# Side-chain replacements in a minibinder against a RiboL-PSP-HEPN protein

Target, from a RiboL-PSP-HEPN domain-containing protein of Herbaspirillum huttiense: MASSEFSALEHRIRTLKTQFLPAPSATGSHTPEEEDNMRALRALTHAEIEAYLESICTLLVNDLKRELQGSRGLKSTVSTWAREAIRQCETTVASNNGIAEKYIRAMFGCLGIEDSDYDSISPVFLSRMTTYGADRGEVVHKSAMQAQHSLVSQREDRFIEELLGYLKTFDQLLLRRRLQGFL

Starting minibinder, 91 residues: GDDDGDSFEGFIKKMAEQIKEEEDDDDDDDLDVEDVFEDIVELLEELGIEPEDYPMLFQFLRTILNRLVKFGVSPKAIRKSFRDPLKAAKS

Computed backbone of the complex, before any changes:
Amino acid sequence: MASSEFSALEHRIRTLKTQFLPAPSATGSHTPEEEDNMRALRALTHAEIEAYLESICTLLVNDLKRELQGSRGLKSTVSTWAREAIRQCETTVASNNGIAEKYIRAMFGCLGIEDSDYDSISPVFLSRMTTYGADRGEVVHKSAMQAQHSLVSQREDRFIEELLGYLKTFDQLLLRRRLQGFL
Amino acid sequence: GDDDGDSFEGFIKKMAEQIKEEEDDDDDDDLDVEDVFEDIVELLEELGIEPEDYPMLFQFLRTILNRLVKFGVSPKAIRKSFRDPLKAAKS
């Protein structure tokens, strides 16, 4: 079962692919217009993935806040430290600027998501998210004349689908944490 | 280190430095952080805060304790900083 946040991501990505992913090239090269469309697809897909990560993280942080409020009979230094730490988690989400490993670790570290969790999704999950983030930087900050490699529609499609697969598994892991809690 | 004050890890690092400064006992028993966490869970349950009803809170607390150990805080110092205030709050 996927979260509504992940289902929205899937729908948006499907729409973006319909709008911007060109048909496969018989010659292995694309027109300048098709290359511009694939650059747009990469940038917009990155934005949608980033928004998904921020929204699912916010969902979990809000659960934590609600639980702490429900324990309001607890008056101690521990409660004060927990509230401050939660505020730092909220600040991290609000200031997030990417989807690479460092951003994912920053957002989900306070929620107890550890290396074994990321590895259970895929040993390459975080590195592939980092690569896609770097590839987005290439298309956002450089002109077509300066880009280091040409875009191929089948490769773009495959990479996006690979990431969606990892993110679906990650989503299921996070939903289990909401239900099972104490590990 | 650098100013990580805008992050969860930065806040935990500052907390660890504070706990180390308040430490006044060098007699380290053979405790680990899991033993301390279990003691804290027992106290929270006595206050009516059950893990089954607070799944994210207990996960969050475990994360904080593990990070403090990562920053070099002894389990004994963690117990003093977390358990003793909870015992006081219970009364």
């Amino acid at each position: 079962m996927a979260s509504s946040e992940f289902s929205a991501l899937e729908h948006r990505i499907r729409t973006l692919k319909t709008q911007f992913l060109p048909a496969p090239s018989a010659t292995g090269s694309h027109t300048p217009e098709e290359e511009d469309n694939m650059r747009a697809l990469r940038a917009l897909t990155h934005a949608e993935i980033e928004a998904y990560l921020e929204s699912i993280c916010t969902l979990l942080v809000n659960d934590l806040k609600r639980e702490l409020q429900g324990s309001r009979g607890l008056k101690s230094t521990v409660s004060t430290w927990a509230r401050e730490a939660i505020r730092q988690c909220e600040t991290t989400v609000a200031s997030n600027n990417g989807i690479a490993e460092k951003y994912i670790r920053a957002m989900f570290g306070c929620l107890g998501i550890e290396d074994s969790d990321y590895d259970s999704i895929s040993p390459v999950f975080l590195s592939r998210m980092t690569t896609y983030g770097a590839d987005r930087g290439e298309v956002v900050h450089k002109s077509a004349m300066q880009a280091q490699h040409s875009l191929v529609s089948q490769r773009e499609d495959r990479f996006i689908e690979e990431l969606l697969g990892y993110l679906k598994t990650f989503d299921q892991l996070l939903l289990r944490r909401r239900l099972q809690g104490f590990l | 280190g650098d100013d990580d004050g805008d992050s969860f890890e930065g806040f935990i690092k500052k907390m660890a430095e504070q706990i180390k400064e308040e430490e006044d006992d060098d007699d380290d028993d053979d405790l680990d952080v899991e033993d301390v966490f279990e003691d804290i869970v027992e106290l929270l349950e006595e206050l009516g805060i059950e893990p089954e009803d607070y799944p994210m809170l207990f996960q969050f607390l475990r994360t904080i304790l593990n990070r403090l150990v990562k920053f070099g805080v002894s389990p004994k110092a963690i117990r003093k900083s977390f358990r003793d205030p909870l015992k006081a709050a219970k009364s």

The site is largely helical. Binder helix 1 lies against target W81, E84, A85 and Q88. Helix 3 runs from target L64 and E67 to the segment around G112, with the preceding loop against G70, S71 and L74. Helix 4 meets target L74, V78 and W81.

All structures and binding effects described here come from prediction, not from laboratory measurement. Each variant is compared with the parent sequence, the best design up to that point.

## M15→Q

With M15→Q in helix 1, the modelled interface improves, and this variant becomes the parent sequence. Glutamine lies against target W81 as methionine did. Binder I12 and F60 also reach W81 and L61 reaches target V78, while F8 loses target C89 and F11 loses A85 and Q88. The similarly sized but polar side chain may let the helices settle differently around the tryptophan.

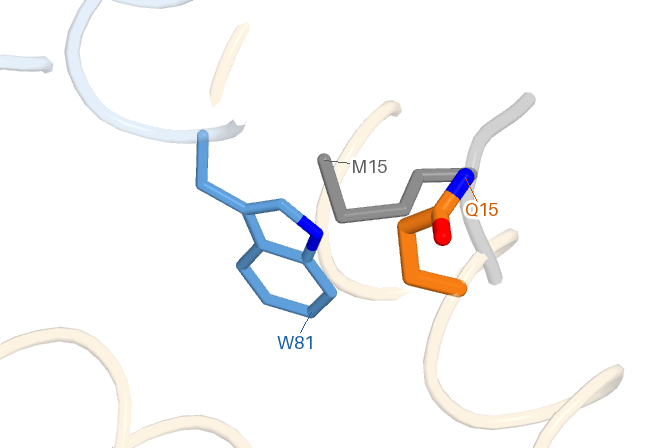
M15→Q beside target W81, with the old side chain in gray, the new one in orange and target residues in blue. Here and below, any dashes link polar atoms that lie close in one sampled model; the text follows the consensus of the predictions, so the two can differ.

## Q59→M and F82→K

The variant combining Q59→M in helix 3 with F82→K in helix 4 underperforms in silico. Methionine keeps the contact with target R177 and adds G181. Lysine gives up the phenylalanine's packing against target T77, V78 and W81. Binder I12 also leaves W81, and the backbone hydrogen bond from binder S81 to T77 disappears. Losing the aromatic ring is the likelier cause, although neither replacement is isolated.

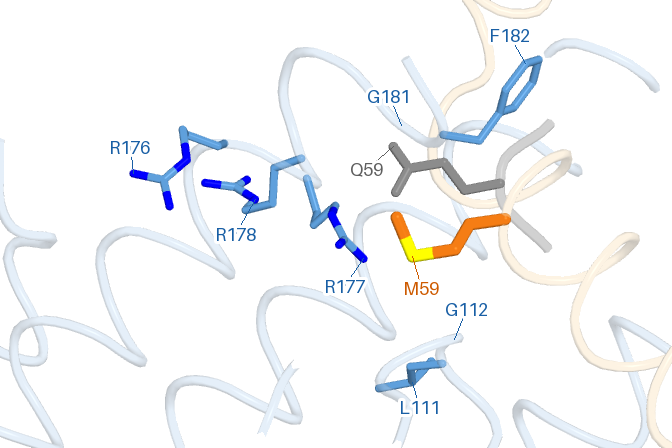
Q59→M with nearby target residues, including R177 and G181.

## F82→Y

On F82→Y alone, the modelled interface deteriorates sharply. Tyrosine only grazes target T77 and no longer packs against V78 or W81, and binder I12 again leaves W81. A new hydrogen bond from binder Q15 to W81 and a contact from I40 to V78 do not compensate. This largely nonpolar patch appears to have no place for the added hydroxyl.

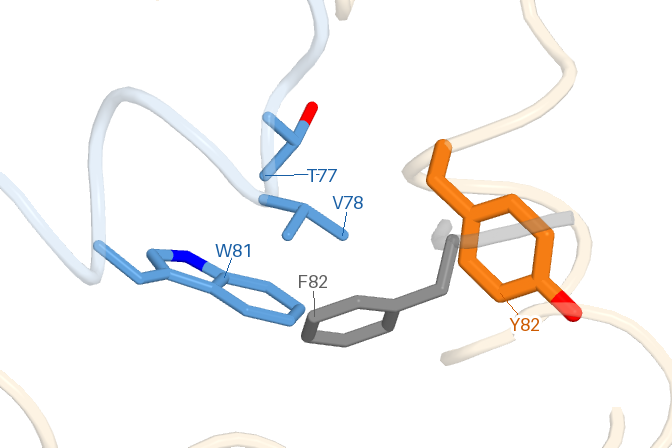
F82→Y beside target T77, V78 and W81.

## S7→P and F11→W

Together, S7→P and F11→W in helix 1 are predicted to be advantageous, and both enter the parent sequence. Serine only brushes target Q88, whereas proline rests on A106. Tryptophan keeps the phenylalanine's partners, target W81 and E84. Proline may steady the start of the helix and the larger ring may cover more surface, but their contributions cannot be separated here.

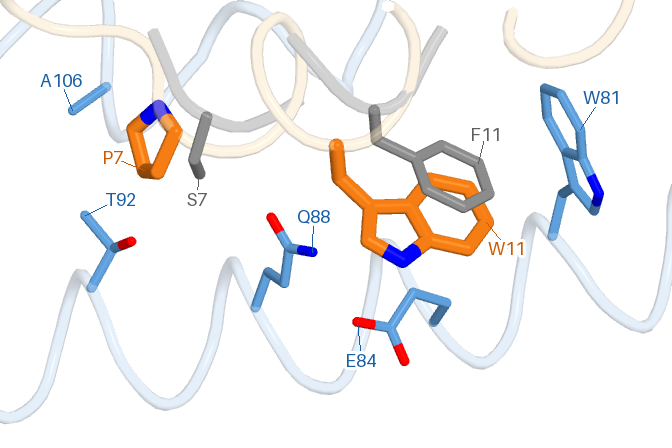
S7→P and F11→W with target residues including W81, E84, Q88 and A106.

## Q59→R and P85→M

Pairing Q59→R with P85→M in helix 4 is predicted to be severely damaging. Arginine still touches target R177 but brings a like charge close to it. Methionine packs against target T77, which proline only skims, yet binder S81 and F82 lose their hold on T77, and I19 leaves target W81. Charge repulsion and a disturbed helix 4 are both plausible causes.

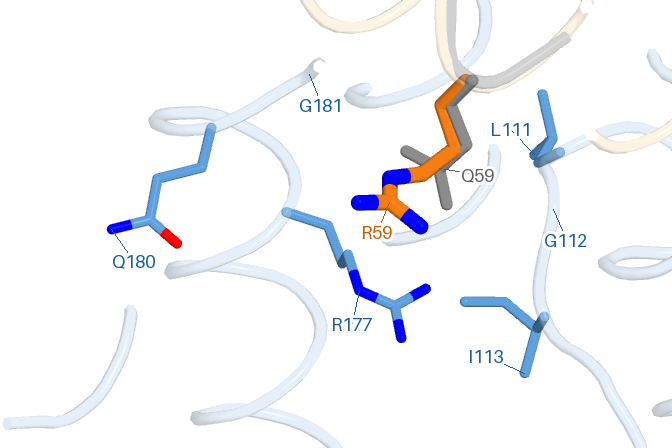
Q59→R near target R177, Q180 and G181.

## M56→L and F58→R

A variant carrying M56→L and F58→R in helix 3 underperforms by a wide margin in silico. Leucine retains methionine's packing with target L60, D63, L64 and E67, and the backbone hydrogen bond to E67. Arginine stays against target F182, and only the contact between binder L61 and target V78 is lost. These small differences do not explain so large a decline.

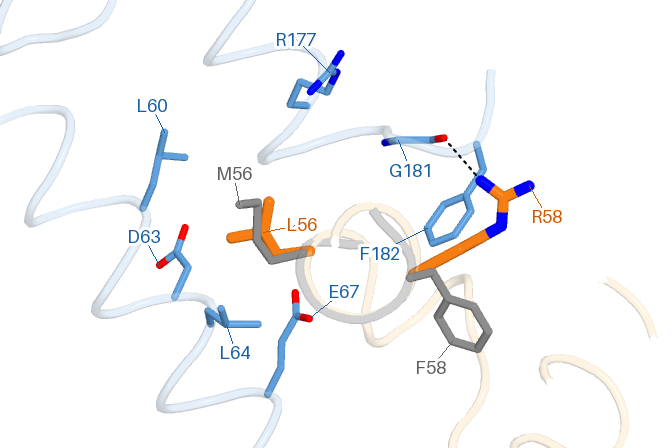
M56→L and F58→R with target residues including L60, D63, L64, E67 and F182.

## W11→S

The modelled interface deteriorates with W11→S. Tryptophan lies against target W81 and E84, whereas serine reaches neither and only brushes Q88. As the sole replacement, it suggests that this position needs a bulky side chain to span the gap to the target helix.

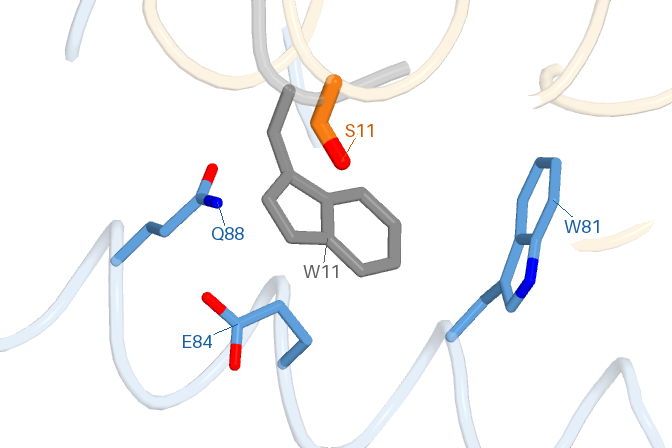
W11→S beside target W81, E84 and Q88.

## G5→W

G5→W, in the binder's N-terminal loop, is predicted to be tolerated without clear benefit, so the parent sequence stands. Glycine forms a backbone-to-backbone hydrogen bond with target A106. Tryptophan instead lies along target E101, K102 and R105. Packing against these flexible, charged side chains may only offset the lost bond.

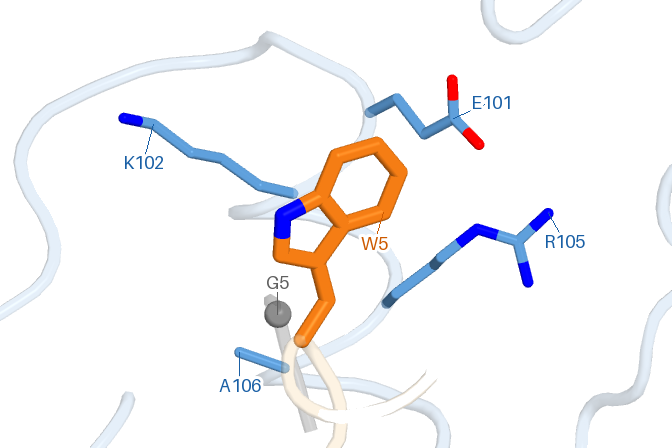
G5→W with target E101, K102, R105 and A106.

## D29→P and S81→F

The combination of D29→P and S81→F performs much like the parent sequence in silico and is not retained. Loop position 29 has no stable target contact with either residue. Binder position 81 keeps its hydrogen bond to target T77, consistent with a bond made through the backbone. Elsewhere, binder Q59 gains a hydrogen bond to the target L111 backbone, and Q59 and R62 reach target F182, without net benefit.

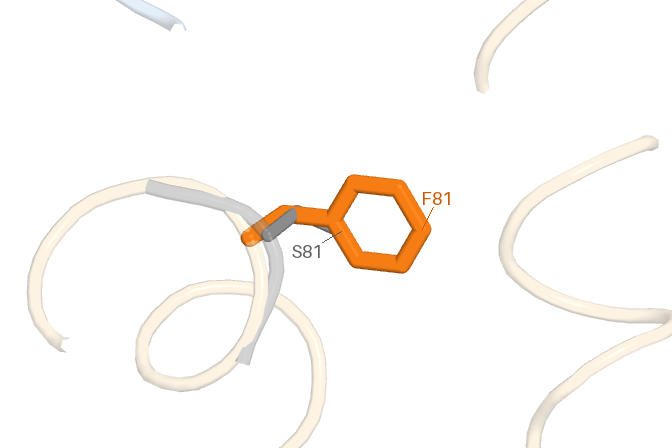
S81→F, with no target residue close enough to be drawn.

## D53→E and L86→K

D53→E with L86→K is predicted to be damaging. Both acids at loop position 53 make only marginal contact with target E67. In helix 4, leucine rests on target S76, while lysine finds no lasting partner. Binder L57 gains target V78, but the lost leucine packing probably matters more, though it is not tested alone.

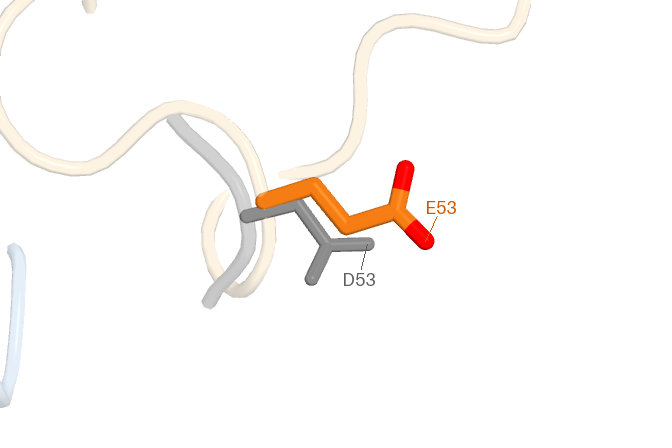
D53→E, with no target residue near enough to appear.

## W11→F and Y54→E

When W11→F accompanies Y54→E, the variant underperforms in silico. Phenylalanine keeps target W81 and E84, although binder I19 leaves W81. In the loop before helix 3, tyrosine covers target E67, G70 and S71 and hydrogen-bonds to the G70 backbone. Glutamate retains only E67, placing two negative charges together. That repulsion and the lost packing are likely contributors, but the smaller ring at position 11 may share the cost.

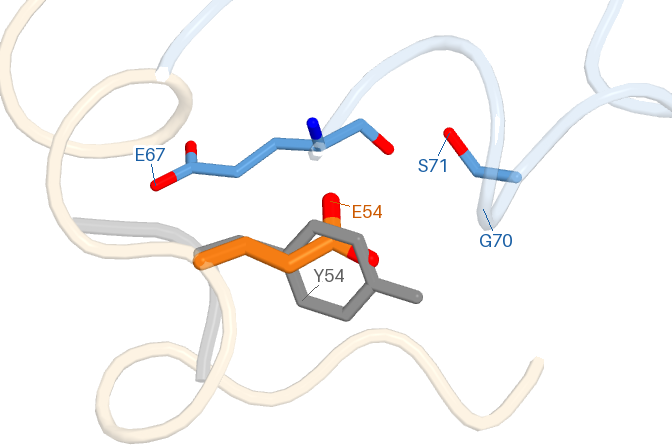
Y54→E beside target E67, G70 and S71.

## I12→T and R67→A

With I12→T in helix 1 and R67→A in helix 3, the modelled interface deteriorates markedly. Threonine loses isoleucine's packing against target W81, and alanine cannot make arginine's hydrogen bond to the target G109 backbone. Binder F60 also leaves W81, Q59 leaves target R177, and F8 loses its backbone bond to target Q88. New contacts from binder P7, F8 and W11 suggest a shifted helix 1. Either replacement could be responsible.

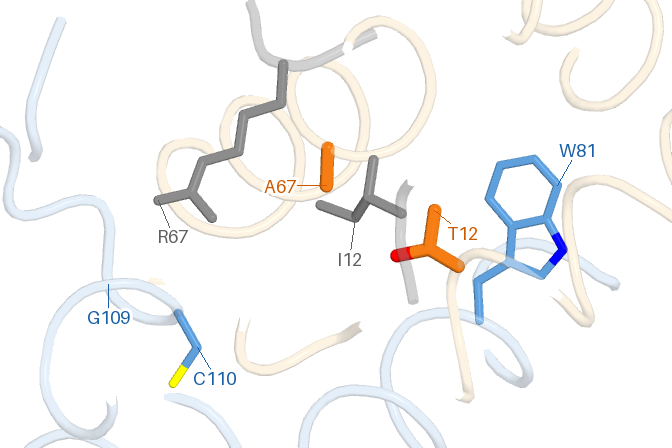
I12→T and R67→A with target W81, G109 and C110.

## Y54→F

Y54→F leaves the modelled interface about as favorable as before, and the parent sequence keeps tyrosine. Phenylalanine preserves the packing against target E67, G70 and S71 but lacks the hydrogen bond to G70. The ring therefore seems to matter more than the hydroxyl.

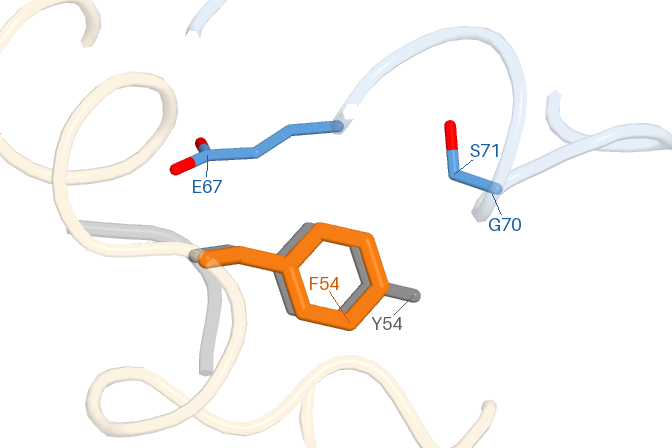
Y54→F beside target E67, G70 and S71.

## Q59→H

The replacement Q59→H is predicted to be neutral and is not carried forward. Glutamine simply rests against target R177. Histidine also hydrogen-bonds to R177 and to the backbone of target L111 and G112, and packs against G112 and G181. These additions bring no evident gain, perhaps because new polar bonds largely replace bonds to water.

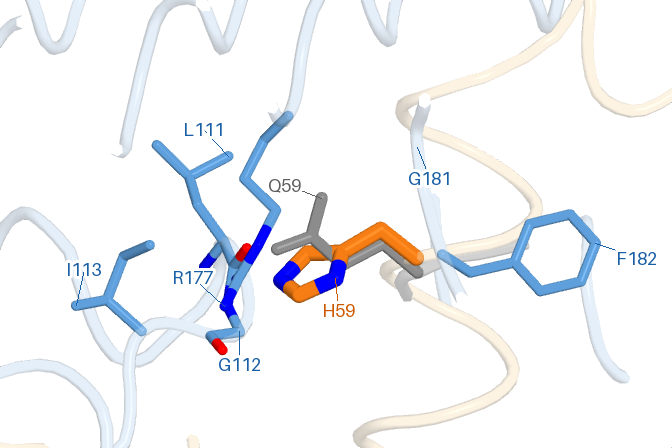
Q59→H with target residues including L111, G112, R177 and G181.

## G5→F

G5→F is also predicted to be tolerated, leaving the parent sequence unchanged. The backbone bond to target A106 gives way to packing against K102, and binder Q59 gains a hydrogen bond to the target L111 backbone. As with tryptophan, an aromatic ring here seems to be an even trade.

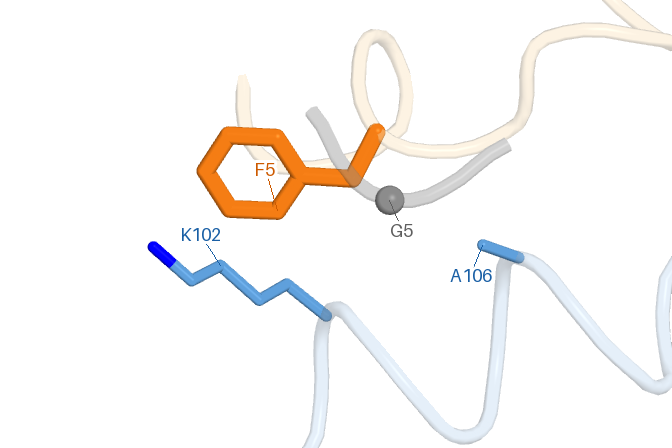
G5→F beside target K102 and A106.

## Final design and requirements of the site

The best design carries S7→P, F11→W and M15→Q: GDDDGDPFEGWIKKQAEQIKEEEDDDDDDDLDVEDVFEDIVELLEELGIEPEDYPMLFQFLRTILNRLVKFGVSPKAIRKSFRDPLKAAKS

It far outperforms the starting sequence in silico, and its interface is predicted with confidence.

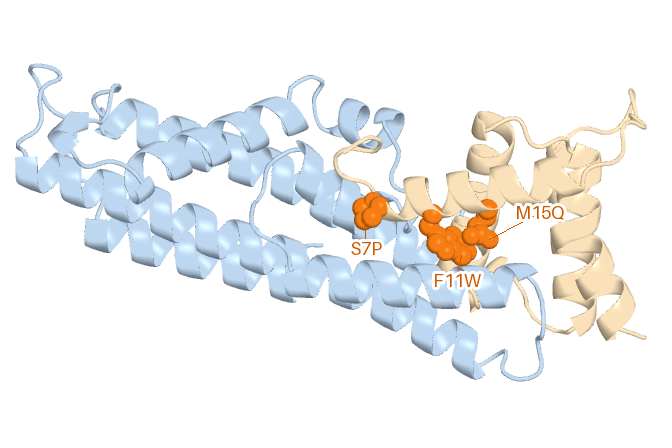
The final complex, with the target in pale blue, the binder in pale orange and side chains that differ from the start as orange spheres.

The predictions favor a binder that surrounds target W81 with mostly nonpolar side chains, here W11, I12, I19, F60, I64, L68 and F82. Binder position 11 needs bulk, position 15 does better with glutamine than methionine, and position 82 prefers phenylalanine even over tyrosine. Proline at position 7 is favored at least in combination with W11.

Around target E67, the predictions support an aromatic ring at binder position 54, with or without a hydroxyl, next to the backbone hydrogen bonds from M56 and L57. Binder position 59 accepts glutamine or histidine, while positions 5, 29 and 81 tolerate the replacements tried without gain.

On evidence from paired replacements only, the predictions favor keeping binder I12, M56, F58, R67, P85 and L86. With the same caveat, they argue against like charges facing target E67 or R177, and against lysine where a nonpolar side chain packs on the target.